# Nanobody mutations against a carrier domain-containing protein

Our target was a carrier domain-containing protein from Planctomycetota: MSNQVIDASTILSWLQNRISQELGCTVDEVDFDQPLDLLGLDSVSLLWIAGELAEWLKIEITTSMVFEDTSLPVLSQKTYALYVASNSAT

We started from this nanobody, numbered sequentially along its chain: QVQLVESGGGLVQAGGSLRLSCAVSGRTPGSQALGWFRQAPGKEREFVATIITIFGFPLYADSVKGRFTISRDTAKNMVFLQMNSLKIEDTALYYCAVLTRPTSNLSQQEGYAVYWGQGTQVTVSS

Backbone model:
Amino acid sequence: MSNQVIDASTILSWLQNRISQELGCTVDEVDFDQPLDLLGLDSVSLLWIAGELAEWLKIEITTSMVFEDTSLPVLSQKTYALYVASNSAT
Amino acid sequence: QVQLVESGGGLVQAGGSLRLSCAVSGRTPGSQALGWFRQAPGKEREFVATIITIFGFPLYADSVKGRFTISRDTAKNMVFLQMNSLKIEDTALYYCAVLTRPTSNLSQQEGYAVYWGQGTQVTVSS
Repeated sequence: MSNQVIDASTILSWLQNRISQELGCTVDEVDFDQPLDLLGLDSVSLLWIAGELAEWLKIEITTSMVFEDTSLPVLSQKTYALYVASNSAT
Repeated sequence: QVQLVESGGGLVQAGGSLRLSCAVSGRTPGSQALGWFRQAPGKEREFVATIITIFGFPLYADSVKGRFTISRDTAKNMVFLQMNSLKIEDTALYYCAVLTRPTSNLSQQEGYAVYWGQGTQVTVSS
């Protein structure tokens, strides 16, 4: 049985794990509440990961969603809202 | 398979402009980047510009910032390089490429290129 219920928490967990893999560390070693630009990733890596997220959820993510004074919890909630809207459009 | 065909090269005086085009055909995976590289005679091929496909986000070599603009037309599967304020040192064979992943480490960009065009010659005269 697949546990593929997608909500903001699932998206946050996916992002935390993916970013930890990119940084070469464990999820516990990163303070994910700080702004995205302070996590130790360059902007190209962040956009690439955001592109993977967009492909998974079948949504459009903008550069402003990634770069405008945001954090992983905020990004998770924004992308979840887009995911819900895309499923309700028919 | 992917094919790339560059066009728009030619001879231009220093200070002039050219616009390069690259038509991309065949299957392109998602979350890719398209880019331009150049090789002057007797030199290593170098990165010029790339655009992250899904975002339309450009990245430029420092030597071309402010003078060159990369853009894409998603509907026509094309990428463009507008070259303004051309200098003699811009003389090179310009290649279009598909990258599996772009990098902010500009010296490493070529290592991610997987499909290449044949190149189009740009010659800048004084």

Every structure and effect you'll meet here was computed, and none has been confirmed by experiment.

## Step 1: P102M and Q108K

We began in the binder's CDR3 with P102M and Q108K. P102 lay against the target's V44 and W48, while Q108 had no lasting contact.

Computed binding to the target came out essentially unaltered. M102 rested on the same residues, and K108 stayed clear. The binder's S31 and R101 lost their packing on W48, and R101 its hydrogen bond to the target's S45. Methionine apparently made a tolerable nonpolar stand-in, but the starting design remained the running best.

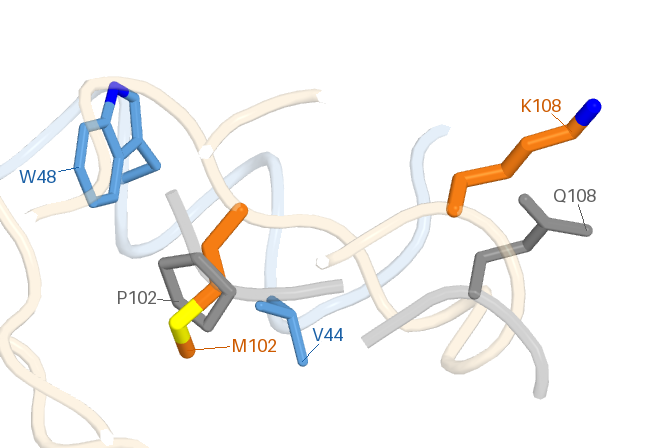
P102M and Q108K with the target's V44 and W48, showing old side chains in gray, new ones in orange and target residues in blue. The close-ups each come from a single predicted structure, whose polar contacts are dashed; some don't hold up in repeat predictions, and the text doesn't count them.

## Step 2: Q32L and P102L

Next came Q32L in CDR1, where glutamine grazed the target's W48, and P102L, at the proline lying on V44 and W48.

Predicted affinity declined from the running best. The variant had no reliable docked structure, so we couldn't read new contacts or tell which leucine was responsible.

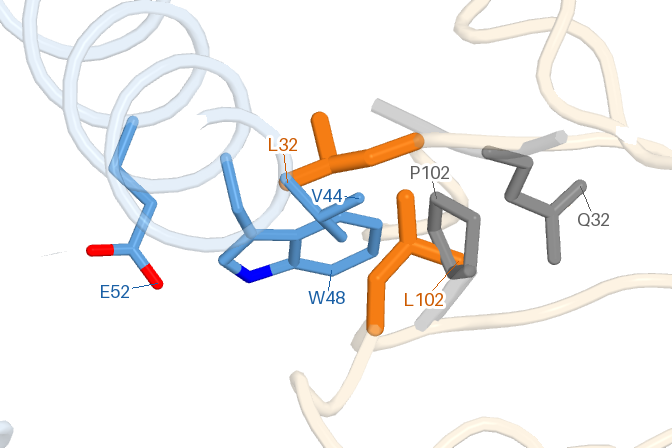
Q32L and P102L beside the target's V44, W48 and E52.

## Step 3: R101H

R101H replaced a CDR3 arginine that formed a salt bridge with the target's E22, hydrogen-bonded to S45 and leaned on W48, while sitting near the like-charged R18.

Were R101H adopted, the target would be held more weakly, according to the prediction. The binder's placement became uncertain. Histidine is shorter and mostly uncharged, so it probably couldn't keep the salt bridge.

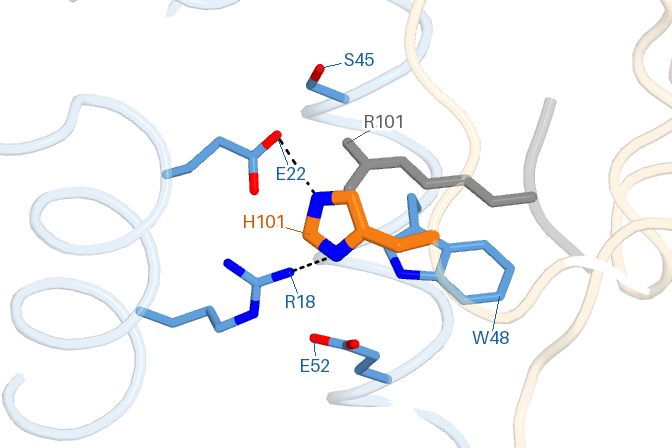
R101H among the target's R18, E22, S45, W48 and E52.

## Step 4: F57I and T103V

Here we had F57I in CDR2 and T103V in CDR3. F57 rested on the target's L47, and T103 just brushed V44.

For predicted binding, the pair was detrimental, and no dependable complex emerged. Both new side chains are nonpolar, like the surface they faced, so perhaps shape mattered, but we couldn't separate their effects.

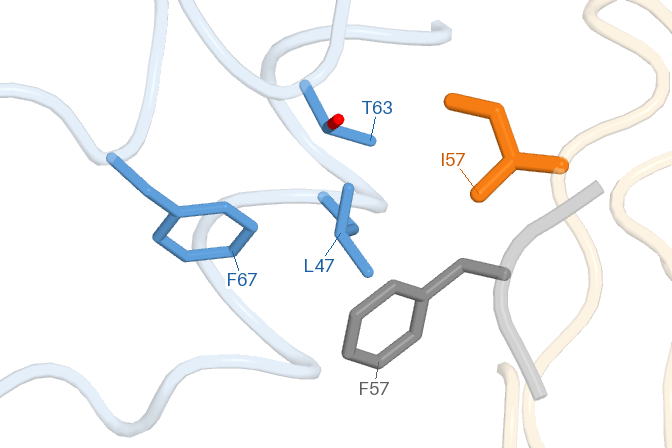
F57I with the target's L47, T63 and F67.

## Step 5: P102R

P102R changed only the binder's proline over the target's V44 and W48.

Modelled binding strength seemed lower than for the running best, with no settled binding position. Arginine would bring a charge to a greasy patch and remove proline's restraint on the loop. Since methionine had been tolerated, the charge or bulk was the likelier problem.

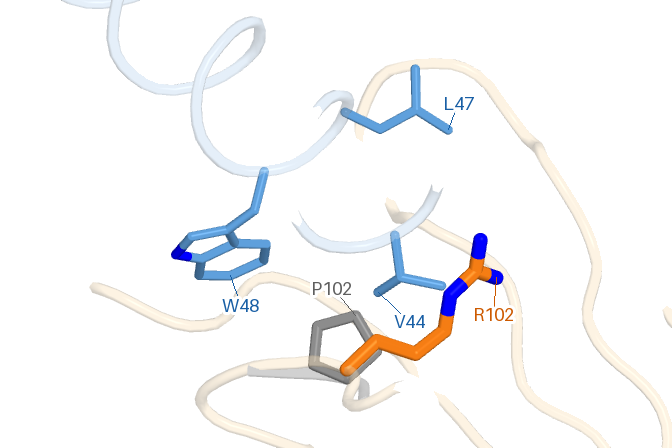
P102R laid onto the earlier design's pose, near the target's V44, L47 and W48.

## Step 6: F55G

Now consider F55G in CDR2. This phenylalanine nestled among the target's L47, A50, G51, I61, T62 and T63.

The computation gave weaker binding, and couldn't place the binder with confidence. Glycine has no side chain, so it presumably left that hollow empty and loosened the loop as well.

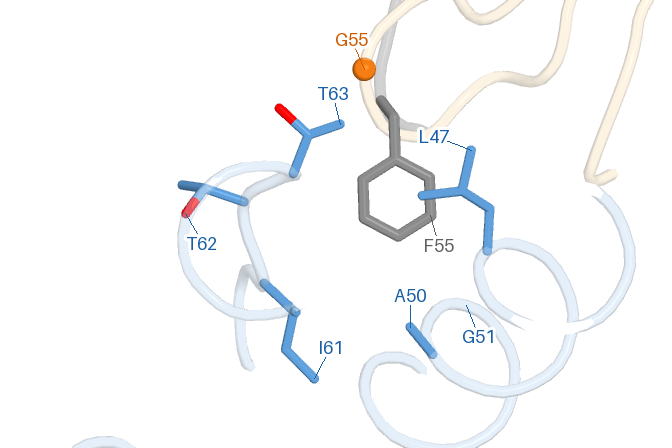
F55G amid the target's L47, A50, G51, I61, T62 and T63.

## Step 7: S31G and F57N

This step paired S31G in CDR1 with F57N in CDR2. The serine had touched the target's W48, and the phenylalanine L47.

Expected affinity fell below that of the running best, and the docking was unconvincing. Glycine removes a side chain and asparagine swaps a nonpolar ring for a polar amide, so either could have cost some packing.

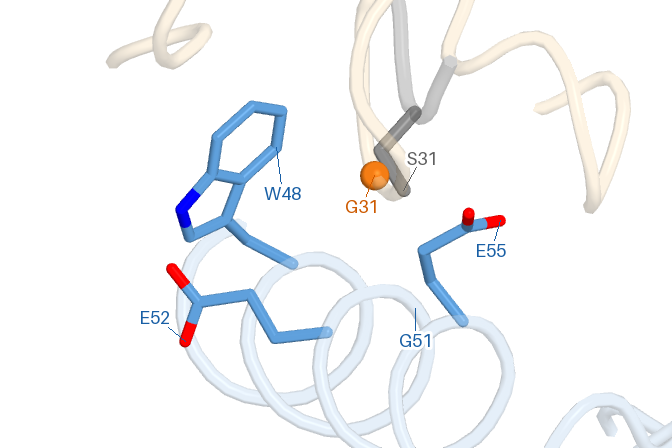
S31G beside the target's W48, G51, E52 and E55.

## Step 8: F57L

F57L was a single mutation of the binder's ring lying on the target's L47.

With F57L adopted, the modelled hold on the target was weaker, and we had no trustworthy contacts to inspect. Leucine is hydrophobic too, which suggested that this position needed phenylalanine's size or flat face.

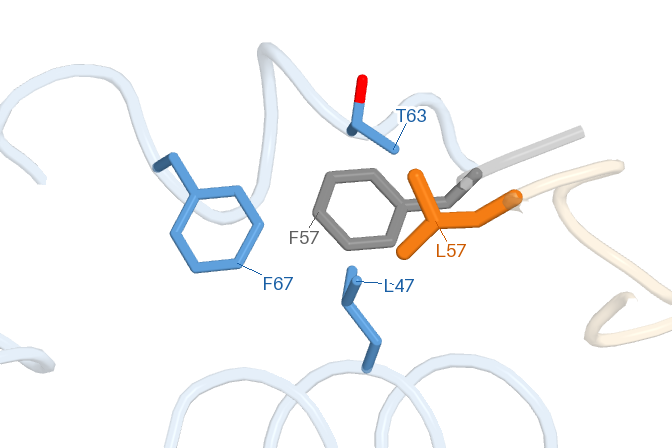
F57L near the target's L47, T63 and F67.

## Step 9: I54Y and S104V

Then came I54Y in CDR2 and S104V in CDR3. I54 sat against the target's G51, and S104 hydrogen-bonded to D42.

These mutations were predicted to be detrimental to binding, and the arrangement of the complex was left in doubt. Valine lacks serine's hydrogen-bonding hydroxyl, and tyrosine might have crowded the target's helix. Either was plausible.

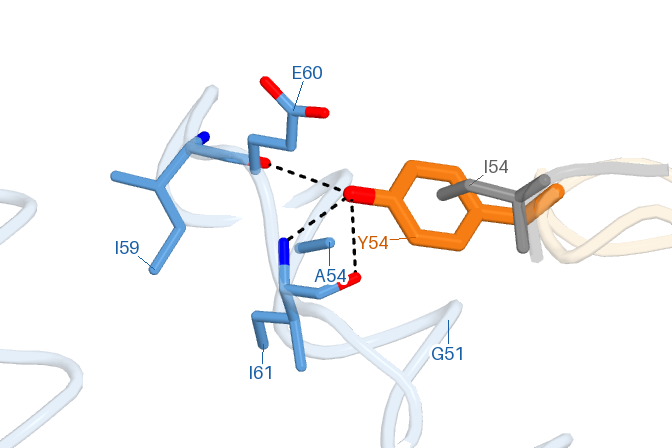
I54Y with the target's G51, A54, I59, E60 and I61.

## Step 10: I54T and F57H

I54T and F57H both fell in CDR2, at the residues touching the target's G51 and L47, respectively.

The variant's computed binding strength seemed lower than the running best's, without a credible docked position. Both mutations made nonpolar contact residues more polar, which may have suited this surface poorly, though neither was tested alone.

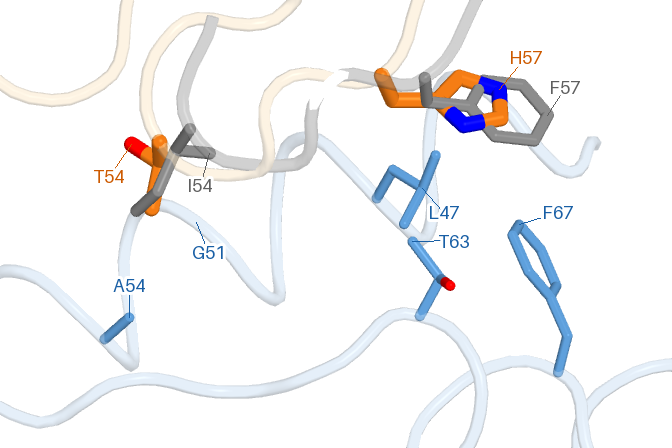
I54T and F57H alongside the target's L47, G51, A54, T63 and F67.

## Step 11: L59F and P102F

L59F and P102F introduced rings into CDR2 and CDR3. The binder's L59 had no regular contact, while P102 covered the target's V44 and W48.

Weaker binding was computed for this pair, and the binder found no clear seat. A rigid ring might not fit at 102 where flexible methionine had, but L59F could also have been responsible.

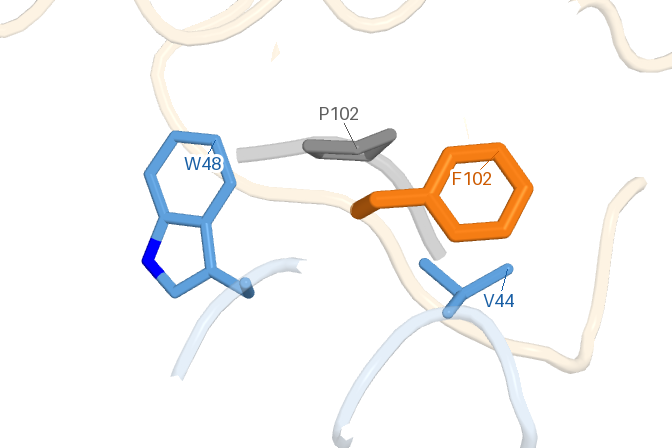
P102F superposed on the earlier design's pose, with the target's V44 and W48.

## Step 12: R101Y

With R101Y we returned to the binder's arginine, which engaged the target's E22, S45 and W48, close to R18.

Predicted affinity dropped relative to the running best, and the complex was poorly defined. Tyrosine can pack and hydrogen-bond, but cannot form a salt bridge. Taken with histidine, this suggested that arginine's charge and reach outweighed any repulsion from R18.

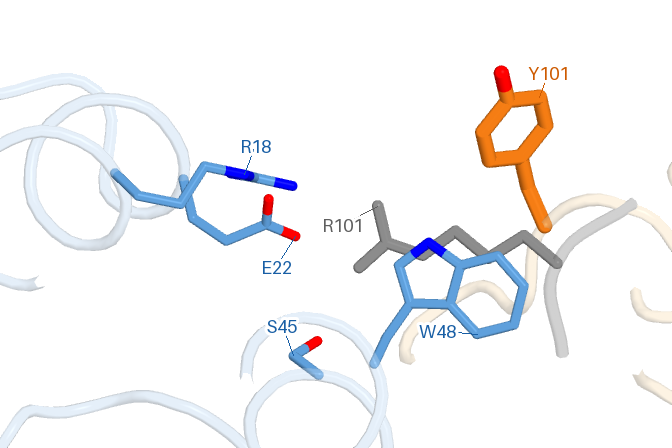
R101Y overlaid on the earlier design's pose, among the target's R18, E22, S45 and W48.

## Step 13: S31N and Q32R

S31N and Q32R changed neighbors in CDR1. S31 rested on the target's W48, which Q32 only skimmed.

With both adopted, the target was predicted to be held more tightly, and this became the running best. N31 hydrogen-bonded to the backbone of W48 and packed against W48 and G51, while its own backbone bonded to the target's E55. R32 still only skimmed W48, and the binder's I52 gained a contact there.

Asparagine's longer polar side chain looked well suited to this helix, but arginine's charge might also have helped near the target's glutamates, so the credit belonged to the pair.

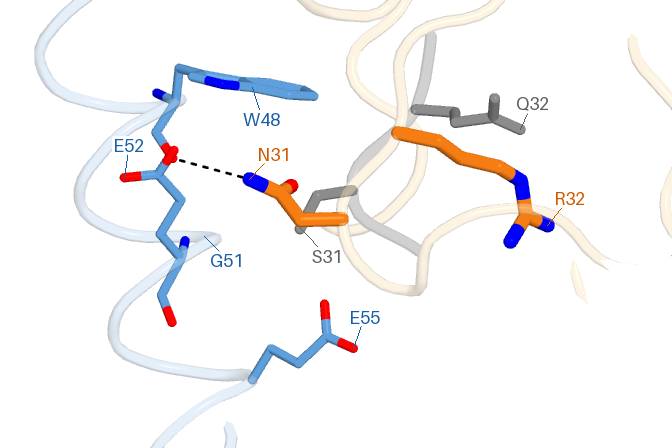
S31N and Q32R beside the target's W48, G51, E52 and E55.

## Step 14: G30L and F57N

On that background came G30L in CDR1 and F57N in CDR2. G30 made glancing contact with the target's E55, and F57 lay on L47.

For modelled binding, the combination was strongly detrimental, and it yielded no reliable structure. Every variant replacing F57 had fared worse, so I'd suspect the lost ring, although this step couldn't clear G30L.

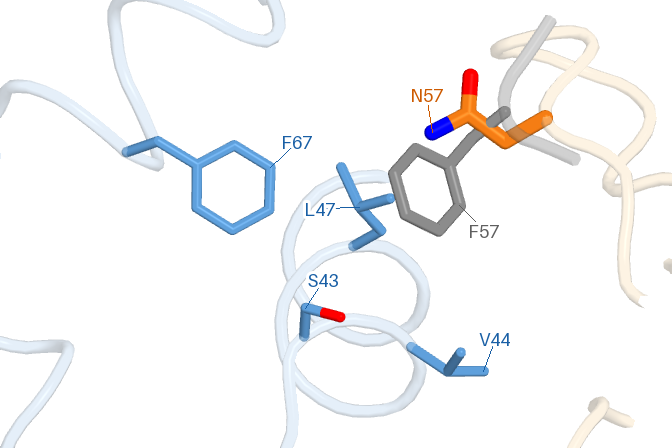
F57N with the target's S43, V44, L47 and F67.

## Step 15: G30Y

G30Y, by itself, replaced the binder's glycine at the fringe of the target's E55.

Predicted binding strength seemed far higher than for the running best, so we carried G30Y forward. Y30 lay against the target's A54 and E55 and made a backbone hydrogen bond to E55. The binder's F57 also reached the target's F67.

The ring probably covered helix surface that glycine had left bare. Tyrosine suits such an edge, since it can pack while leaving its hydroxyl in water.

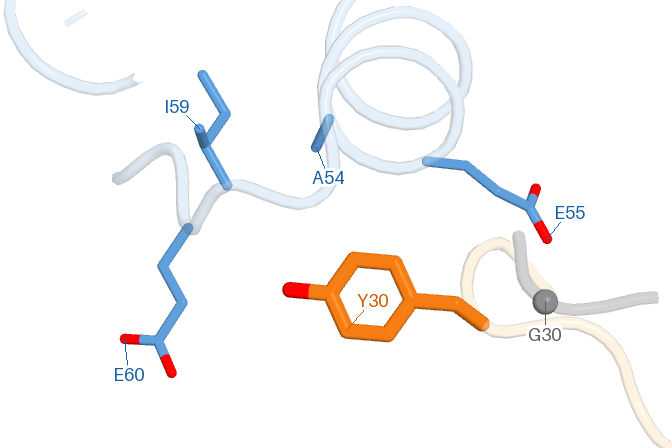
G30Y alongside the target's A54, E55, I59 and E60.

## Step 16: L59Q

L59Q altered a CDR2 leucine that, by this point, rested on the target's V44.

The computed result was tighter binding, giving us a new running best. Q59 still packed on V44, while the binder's F57 lost its contact with the target's F67. The contacts didn't explain the gain. Perhaps glutamine suited a partly exposed spot, with its carbons against valine and its amide in water.

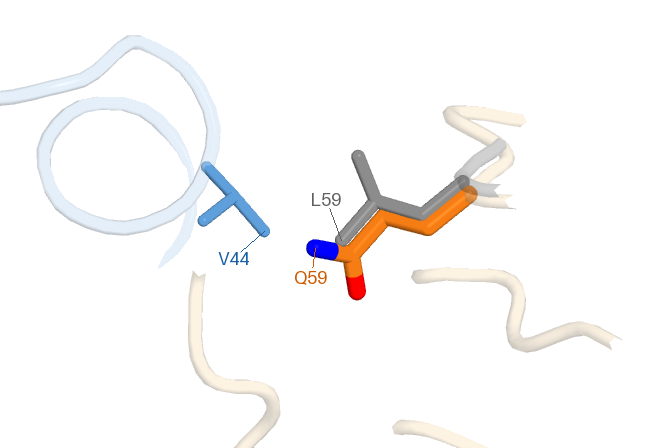
L59Q next to the target's V44.

## Step 17: R32I and Q59Y

R32I and Q59Y changed the CDR1 arginine that grazed the target's W48 and the CDR2 glutamine that rested on V44.

Predicted affinity declined sharply from the running best, and neither mutation was kept. I32 and Y59 touched much what their predecessors had. Elsewhere, the binder's I54 gained the target's G51, and F57 regained F67. But Y30 lost its backbone bond to E55, and the binder's A33 and F57 came off the target's W48 and V44, respectively.

The binder may have shifted, through the lost charge, the added bulk, or both. Notice that contact with F67 was no guide to the outcome.

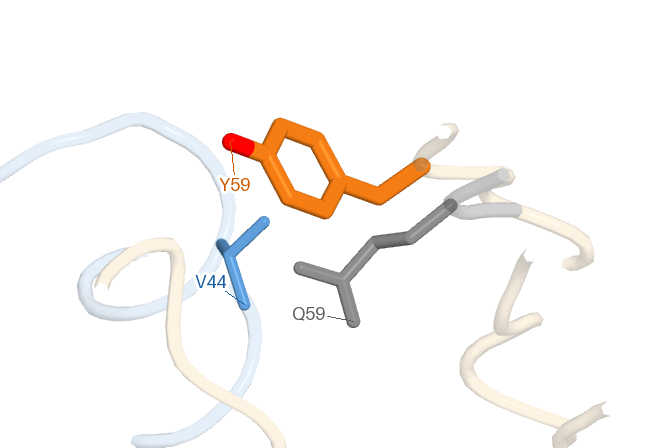
Q59Y next to the target's V44.

## What this target wanted from a binder

The best design overall carried G30Y, S31N, Q32R and L59Q. Its modelled interface was confident, and its predicted binding far exceeded that of the start.

Here is its sequence: QVQLVESGGGLVQAGGSLRLSCAVSGRTPYNRALGWFRQAPGKEREFVATIITIFGFPQYADSVKGRFTISRDTAKNMVFLQMNSLKIEDTALYYCAVLTRPTSNLSQQEGYAVYWGQGTQVTVSS

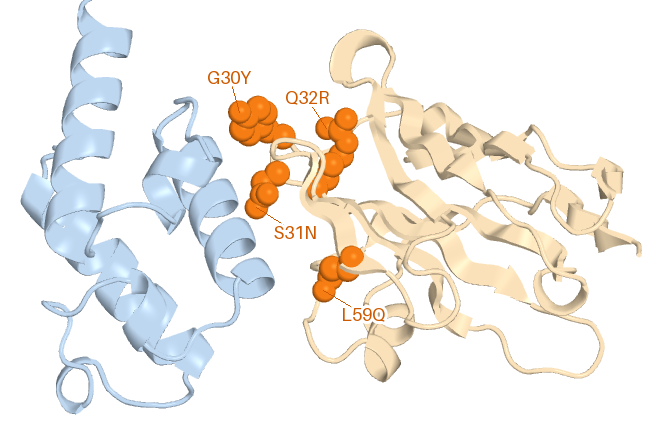
The whole final complex, with the target in pale blue, the binder in pale orange and side chains that differ from the start as orange spheres.

So what did the predictions favor? They favored nonpolar cover for the target's helix from V44 to G51. In the binder's CDR2, that meant phenylalanine at 55, filling the hollow between that helix and the target's I61 to T63, and phenylalanine at 57, on V44 and L47. The binder's A33, I52 and P102 gathered around the target's W48.

Around that core, they favored side chains capable of polar interactions. In CDR3, the binder's R101 paired with the target's E22 and S45, and S104 hydrogen-bonded to D42. In CDR1, tyrosine at 30 lay on the target's E55, and asparagine at 31 bonded to the W48 backbone, having arrived together with arginine at 32. At the binder's position 59, glutamine was preferred to leucine.

The predictions argued against removing the binder's F55 ring, trading F57 even for leucine, exchanging R101 for histidine or tyrosine, or putting arginine at 102. They also disfavored isoleucine at 32 combined with tyrosine at 59. Extra hydrophobicity was no general recipe: the modelled gains came from fitting side chains to the edges of the interface while leaving its core intact.